Substitutions in a nanobody against a Leuconostoc capsid protein

The target is a capsid protein from Leuconostoc, possibly a single domain of it: MLDNPDESFLIHQIEVSKSELNDYDTQVYLESETIANVRVDEREVYSGSGSQRQNVANATIYIYAFNQPGRVIDDTWLDAKVTFHGKAYLVKSINTYSQVGVDETYSWELGVI

The starting nanobody (VHH), numbered sequentially along the chain: EVKLVESGGGLVQPGGSLRLSCAASGSISNFNIMGWYRQTPGKQRDLVADIDSNGRTYYGDSVKGRFTISRDNTKNTVYLQMNSLKPEDTAVYYCYGLAKNGVQYWGQGTQVTVSS

This is the structural model for those sequences.
């Protein structure tokens, strides 16, 4: 099994509002949820090489299952609004990482812009 | 299988300087982030500084302007240059790495003591 990160790494708190379409196919945000004990890394991420290098995130949010009991993060989180330190971001990618030796989630990595 | 080995700790007078090194057994490009935490007895570890694979740096407020983190990919080593050291910088300094899957790796720690 993979080791859990030290708690001193997981000191951030975010507000998340999931996105959905209303009856008129207009995007609306659901009521926000506060998620504590995560890591927010506000450094830009790029993908590709040379002239095709593209900014794919303005921050990365690391969320670990061990301190998020009952948490499910899936594609319904795409385009969710995340607020951190007064800045608003949109979830554009979700990487889910599995535990070793058991069929359980270890962590989620959110790319936000 | 990744090992992180710190060196460069020691005893220094206030106002002095030390340079910590963290050598990785594999390529440091395999880490999204590498850096340093420090811990004093009875306290939680504090982030001192870290550096990402693109060379972008972060510094804790208490060390900003006095400490400089850098990386040398050819030596698979991350450095922490500590200047203008103060007694409150006394701690065990731990190298850490954050792998792409979010797993943390830690060194064994090196003692830094700032005392007259």
């Amino acid at each position: 099994m993979l080791d859990n990160p030290d708690e001193s790494f997981l000191i951030h708190q975010i507000e998340v509002s999931k996105s959905e379409l209303n009856d008129y196919d207009t995007q609306v945000y659901l009521e926000s949820e506060t998620i504590a004990n995560v890591r927010v890394d506000e450094r830009e991420v790029y993908s590709g090489s040379g002239s095709q290098r593209q900014n794919v995130a303005n921050a990365t949010i690391y969320i670990y299952a061990f301190n998020q009991p009952g948490r499910v993060i899936d594609d319904t989180w795409l385009d969710a609004k995340v607020t951190f330190h007064g800045k608003a971001y949109l979830v554009k990618s979700i990487n889910t990482y599995s535990q070793v030796g058991v069929d359980e989630t270890y962590s989620w990595e959110l790319g936000v812009i | 299988e990744v090992k992180l080995v710190e060196s460069g700790g020691g005893l220094v007078q206030p106002g002095g300087s030390l340079r910590l090194s963290c050598a990785a057994s594999g390529s440091i490009s395999n880490f999204n982030i590498m850096g340093w935490y420090r811990q004093t007895p009875g306290k939680q570890r504090d982030l001192v500084a870290d550096i990402d694979s693109n060379g972008r740096t972060y510094y804790g407020d208490s060390v900003k302007g006095r400490f400089t983190i850098s990386r040398d990919n050819t030596k698979n080593t991350v450095y922490l240059q500590m200047n203008s050291l103060k007694p409150e910088d006394t701690a065990v300094y731990y190298c850490y790495g954050l792998a792409k899957n979010g797993v943390q790796y830690w060194g064994q720690g090196t003692q830094v003591t700032v005392s007259s």

All structures and binding effects here are computed, so treat them as plausible estimates rather than measurements.

Step 1. D50→S + R56→D + L98→N + V103→I sends computed binding sharply down. In the starting nanobody, CDR2's D50 forms salt bridges with target R39 and R43, and R56 lies against target R43 and E44, with hydrogen bonds involving the backbone. In CDR3, L98 rests on target F9 and Y62, and V103 on target L2 and Y106. The variant cannot be placed reliably. Lost charge pairing, an acid beside target E44 and poorer aromatic packing could all contribute. The starting sequence remains the working design.

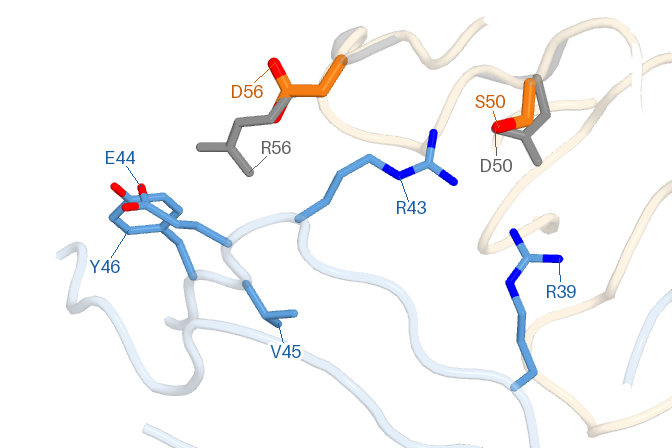
R56→D and D50→S overlaid on the earlier pose near target R39, R43 and E44, with old side chains gray, new ones orange and target residues blue. Here and below, any dashes link polar atoms that lie close in one sampled model; the text follows the consensus of the predictions, so the two can differ.

Step 2. With I51→H + R56→K + Y96→F + V103→I, computed binding goes down. Binder I51 (CDR2) only grazes target R43, as Y96 (CDR3) does target R39, while R56 and V103 make firmer contacts. Lysine keeps arginine's charge but lacks its flat, hydrogen-bonding head, which may matter. Without a dependable pose, though, the cause stays open.

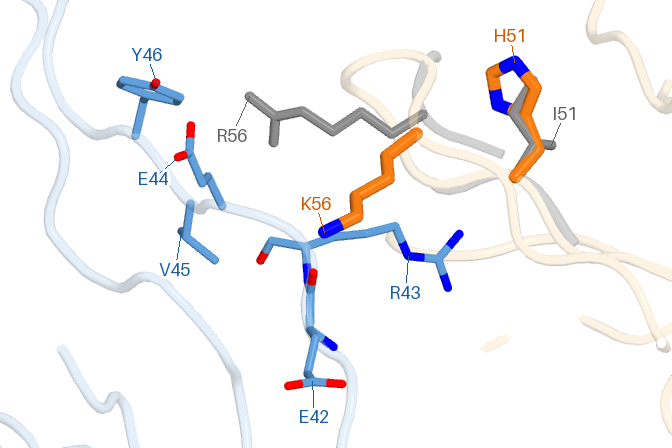
R56→K and I51→H overlaid on the earlier pose beside target R43 and E44.

Step 3. I33→A + N101→V + V103→L + Q104→N lowers computed binding steeply. The original CDR3 uses N101 to meet target Y97 and S107, and Q104 to cover target P5 and F9 while hydrogen bonding to the D6 backbone. CDR1's I33 brushes target D41 and R43. Reshaping so much of CDR3 may spoil its fit, but the variant's position is too uncertain to tell.

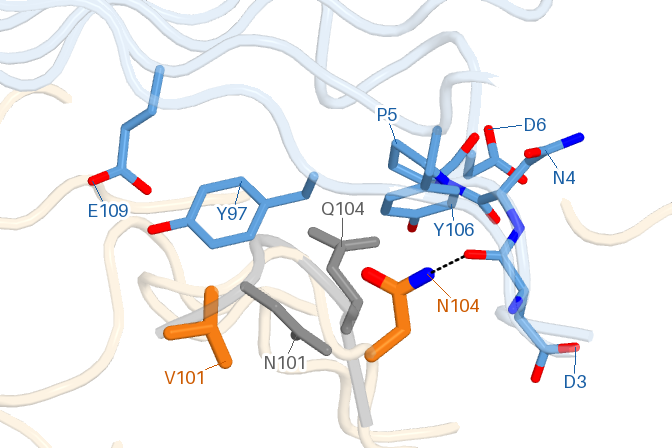
Q104→N and N101→V with target P5, D6, Y97 and Y106.

Step 4. N54→D leaves computed binding about level. The CDR2 asparagine hardly reaches target R53, whereas aspartate forms a salt bridge with it. A peripheral charge pair may gain little over interacting with water, and the substitution is not kept.

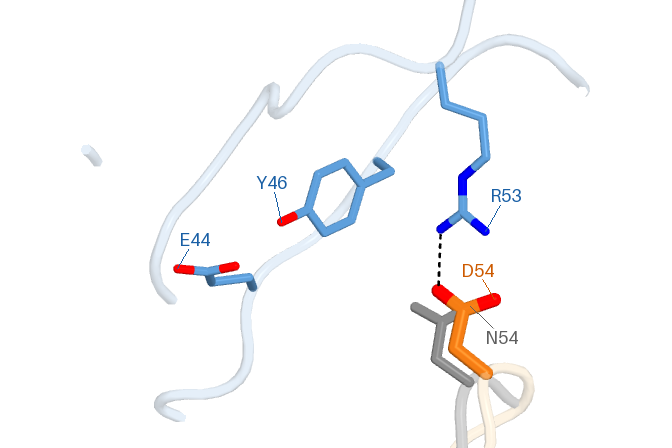
N54→D near target E44, Y46 and R53.

Step 5. After I33→R, computed binding falls a long way. The binder's isoleucine sits lightly against target D41 and R43, and the arginine variant has no trustworthy pose. Arginine could in principle pair with D41, but it probably brings too much bulk and positive charge close to target R39 and R43.

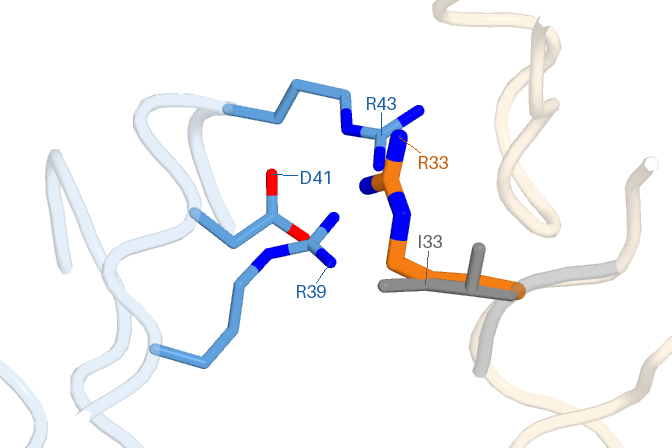
I33→R overlaid on the earlier pose among target R39, D41 and R43.

Step 6. N54→E + G102→E makes little difference to computed binding. Binder E54 pairs with target R53. In CDR3, E102 keeps glycine's backbone hydrogen bond to target Y64, adds packing against Y62, Y64 and Y97, and hydrogen bonds to S107. However, it approaches the like-charged target E109, and binder N101 loses its hold on Y97 and S107. Gains and costs may cancel, and the working design stays put.

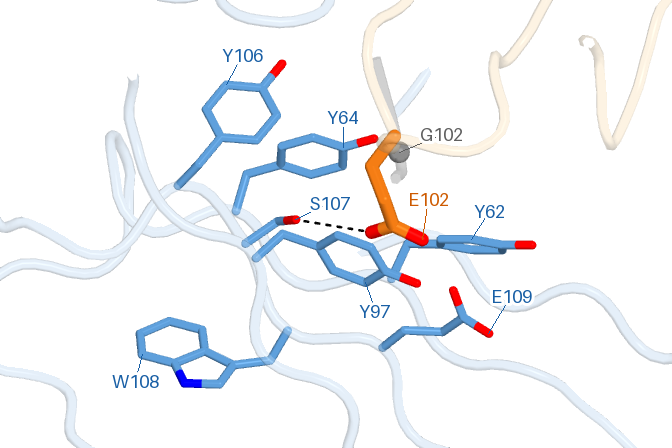
G102→E among target Y62, Y64, Y97, S107 and E109.

Step 7. N54→I takes computed binding down. The binder's faint contact with target R53 gives way to no consistent contact. Since acids are tolerated here, this loop position probably prefers a polar side chain to a branched hydrophobic one with nothing to bury against.

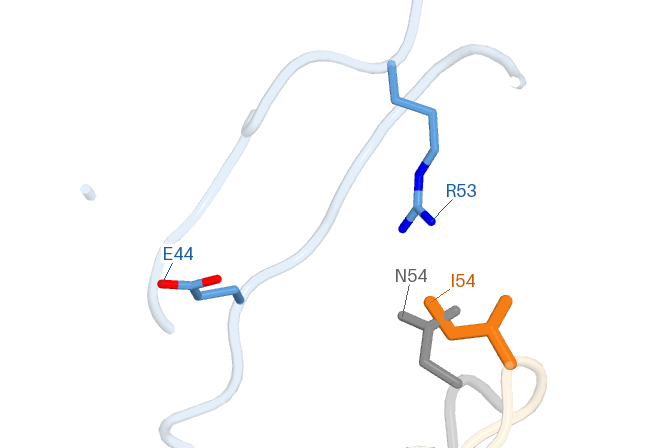
N54→I near target E44 and R53.

Step 8. For N54→V + Y96→L, computed binding drops. Binder V54 finds no lasting partner, while L96 settles against target F9. Elsewhere, binder N32 hydrogen bonds to target Y62, binder I33 meets target D41, and framework R45 pairs with target D6. These gains do not explain the drop, although a hydrophobic residue at 54 echoes step 7.

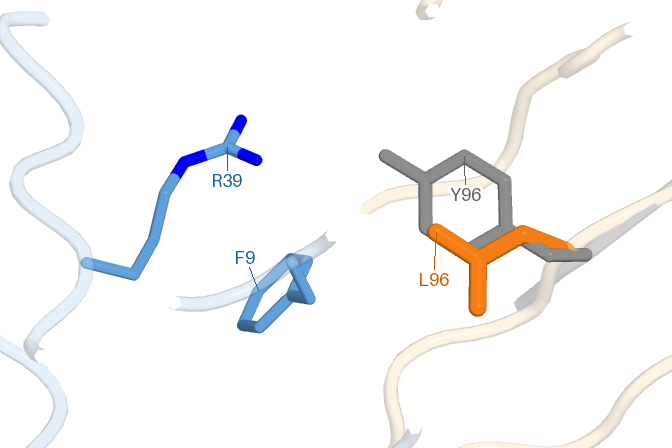
Y96→L with target F9 and R39.

Step 9. Q104→T raises computed binding and enters the working design. Threonine retains this CDR3 position's packing against target P5 and F9 but gives up the hydrogen bond to the D6 backbone. Binder R56 also loses its bond to the target E44 backbone. The contacts alone do not explain the gain; perhaps threonine suits the nonpolar patch better than a flexible amide does.

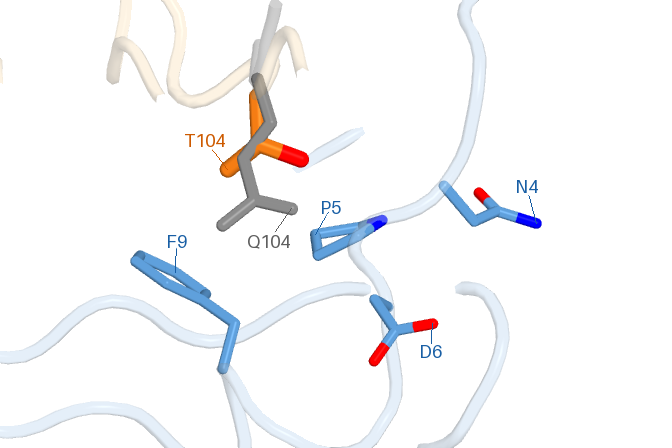
Q104→T beside target P5, D6 and F9.

Step 10. D52→T drives computed binding far down. CDR2's D52 has only a glancing contact with target R43, yet the variant cannot be positioned with confidence. The aspartate may complement the nearby positive charge or hold the loop in shape, so light contact does not make a residue dispensable.

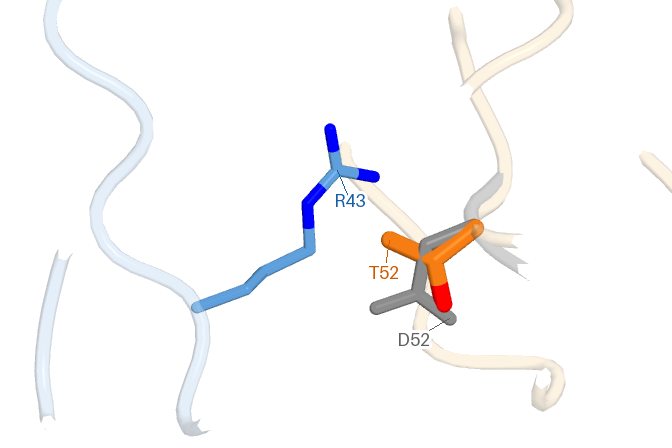
D52→T overlaid on the earlier pose next to target R43.

Step 11. With R56→Q + G102→A, computed binding goes up, and both are carried forward. Binder R56 had formed a salt bridge with target E44 in the working design. Glutamine hydrogen bonds to that residue's backbone instead and preserves the contacts with target R43. Binder A102 keeps the backbone bond to target Y64 and adds packing on it, although binder N101 loosens from target Y97 and S107. Less positive charge near R43 and a better-filled, stiffer CDR3 are both plausible reasons, but neither is isolated.

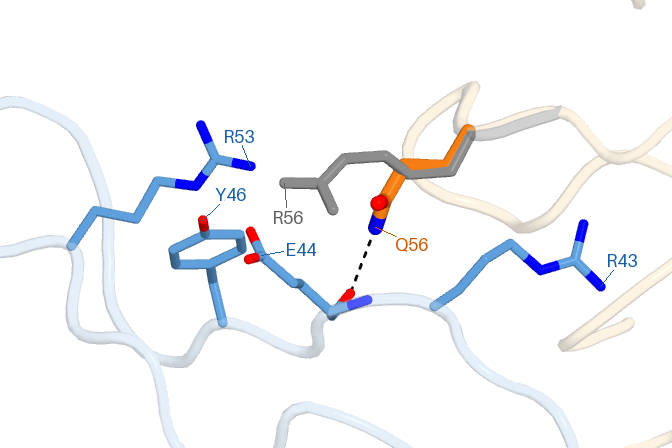
R56→Q with target R43, E44, Y46 and R53.

Step 12. N54→D + Y58→F yields roughly unchanged computed binding. Binder D54 goes from having no regular partner as asparagine to pairing with target R53, and binder D50 no longer sits close to the like-charged target D41. Either ring at CDR2 position 58 just skims target R43, suggesting that the hydroxyl matters little. Neither substitution is retained.

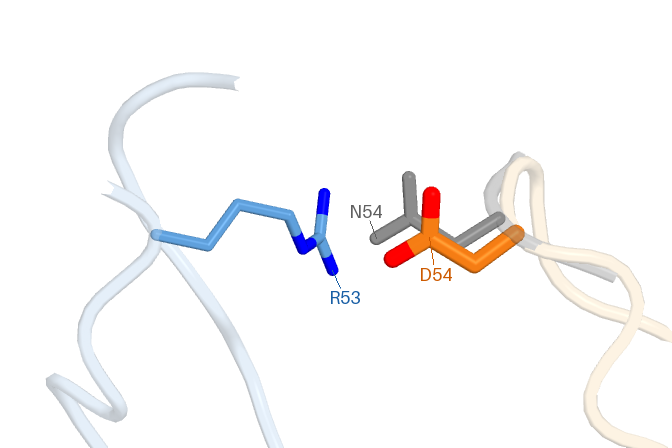
N54→D beside target R53.

Step 13. N54→D alone, on the current working design, holds computed binding steady. The salt bridge to target R53 appears again without a clear benefit, which suggests that Y58→F was not masking a gain in step 12.

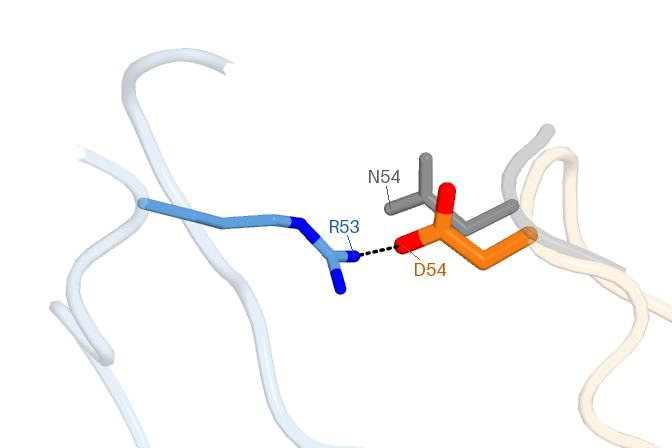
N54→D and target R53 in close-up.

Step 14. Under I33→V + I51→P + N101→S + V103→P, computed binding plunges. Binder I33, I51 and N101 make only marginal contacts, while V103 nestles against target L2 and Y106. No reliable pose emerges. Proline removes a backbone hydrogen bond donor and restricts geometry, so distortion of CDR2 or CDR3 is a reasonable suspicion.

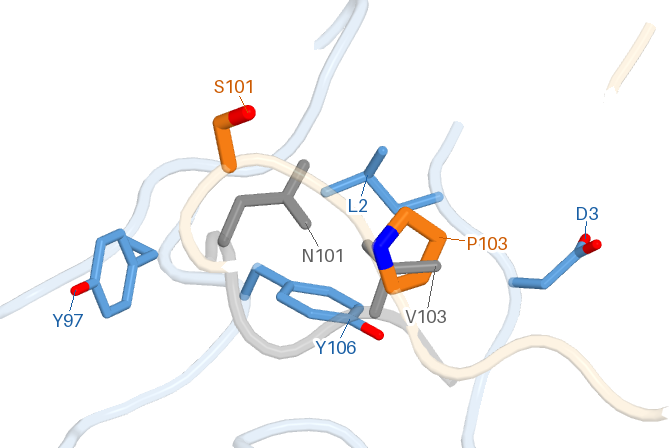
V103→P and N101→S overlaid on the earlier pose near target L2, Y97 and Y106.

Step 15. S53→L + Q56→G + A102→G + T104→S cuts computed binding heavily. CDR2's S53 has no stable contact, but the other substitutions trim side chains that lie against the target: Q56 on R43, A102 on Y64, and T104 on P5 and F9. Reduced packing and floppier loops could be responsible, though the variant's placement is unresolved.

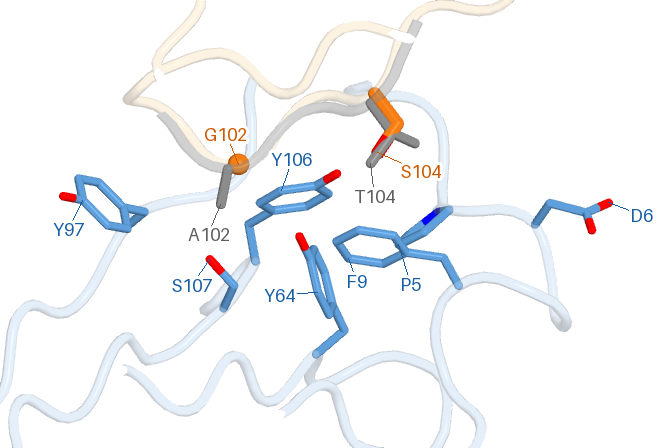
A102→G and T104→S overlaid on the earlier pose by target P5, F9 and Y64.

Step 16. N32→V + I33→L + N54→D + T104→L moves computed binding up, and the whole set joins the working design. In CDR1, V32 now grazes target Y62, and L33 turns a light touch on target D41 into packing. Binder D54 pairs with target R53, and L104 covers target P5 and F9 with a more hydrophobic side chain. Framework Q44 meets target E7, and binder D50 is no longer close to target D41, while binder Y96 and W106 lose packing on target F9 and D6, respectively. Since N54→D alone changes little, the hydrophobic substitutions are likelier contributors, but none can be singled out.

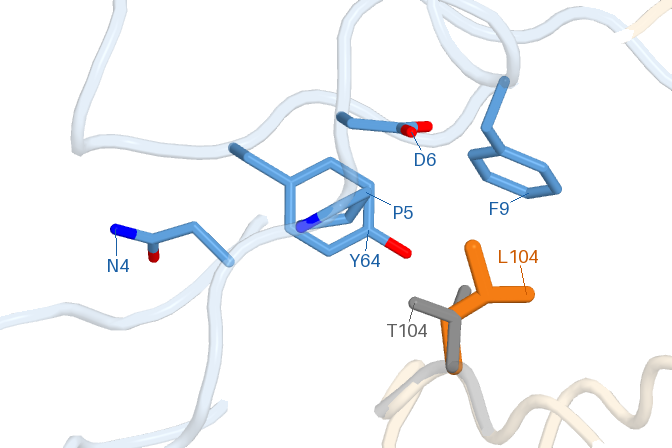
T104→L with target P5, D6, F9 and Y64.

Step 17. D54→E + Y96→W + N101→K + A102→P pulls computed binding down sharply. Binder E54 keeps the bridge to target R53, W96 rests on target F9, K101 engages target Y97, Y106 and S107, and P102 lies against target Y62 and Y64. Binder Q44 leaves target E7, and binder K100 loses its backbone bond to target Y97. These contacts do not account for so large a fall; strain in CDR3 is one possibility.

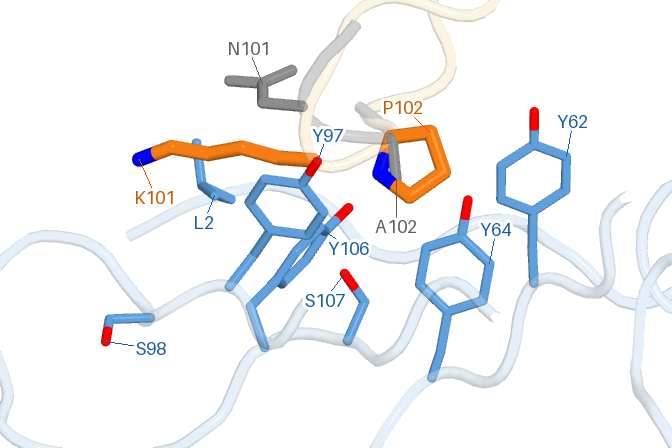
A102→P and N101→K among target Y62, Y64, Y97, Y106 and S107.

Step 18. Following I51→L, computed binding stays about where it was. Either isomer in CDR2 only brushes target R43. The backbone bond from binder K100 to target Y97 disappears with no evident cost, and the working design keeps isoleucine.

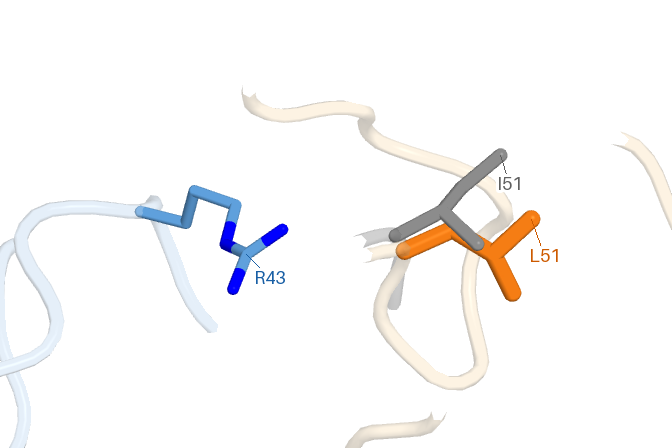
I51→L next to target R43.

Step 19. V103→E has no clear effect on computed binding and is not adopted. Glutamate still leans on target L2 but no longer on Y106. Binder N101 regains its backbone bond to target S107 and binder A102 reaches target Y62, while binder K100 loses its bond to target Y97. CDR3 may adjust enough to compensate.

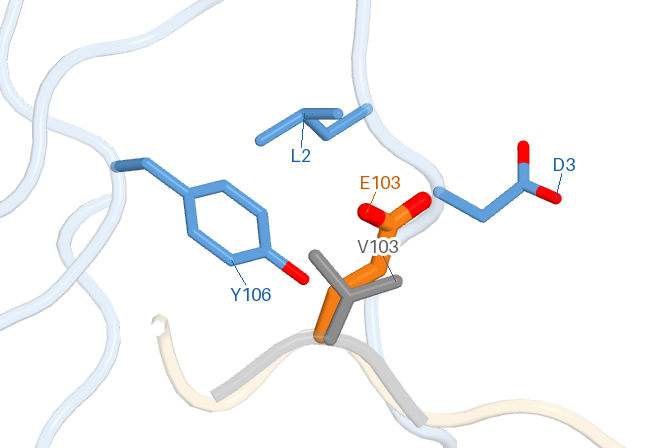
V103→E near target L2, D3 and Y106.

The best design overall comes from step 16 and carries N32→V + I33→L + N54→D + R56→Q + G102→A + Q104→L. Its computed binding is far above that of the start, and its interface is predicted with confidence.

Its sequence: EVKLVESGGGLVQPGGSLRLSCAASGSISNFVLMGWYRQTPGKQRDLVADIDSDGQTYYGDSVKGRFTISRDNTKNTVYLQMNSLKPEDTAVYYCYGLAKNAVLYWGQGTQVTVSS

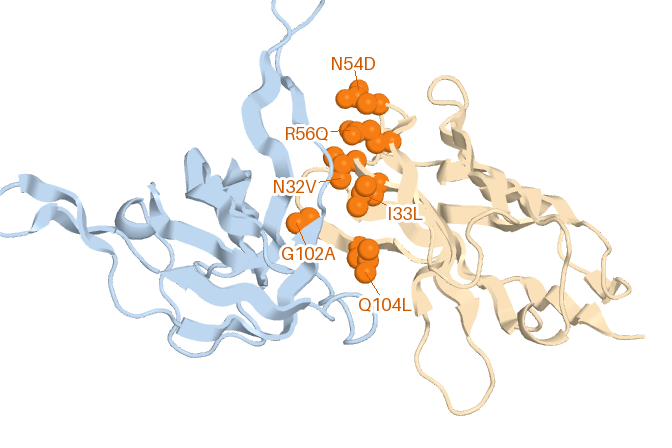
The whole final complex, with the target pale blue, the binder pale orange and side chains that differ from the start as orange spheres.

The predictions favor an acidic, polar CDR2 facing target R39 and R43. Keep binder D50 for its salt bridges and D52 against R43. Glutamine suits binder position 56, where it contacts target R43 and the E44 backbone, and leucine fits position 33 against target D41. Binder position 54 accepts N, D or E, with little predicted reward for the salt bridge itself. Framework Y37 supports this region through target S8 and R39, with Q44 against target E7.

In CDR3, they favor small to medium nonpolar side chains on the target's largely aromatic surface: L98 on F9 and Y62, A102 on Y64, V103 on L2 and Y106, and L104 on P5 and F9. The backbone bond from binder position 102 to target Y64 persists across several side chains, and position 103 tolerates glutamate.

For predicted binding, avoid arginine at binder position 33, threonine at 52 and branched hydrophobic residues at 54. Prolines in these loops and wholesale trimming of contact side chains also look unfavorable, though that evidence comes only from combined substitutions.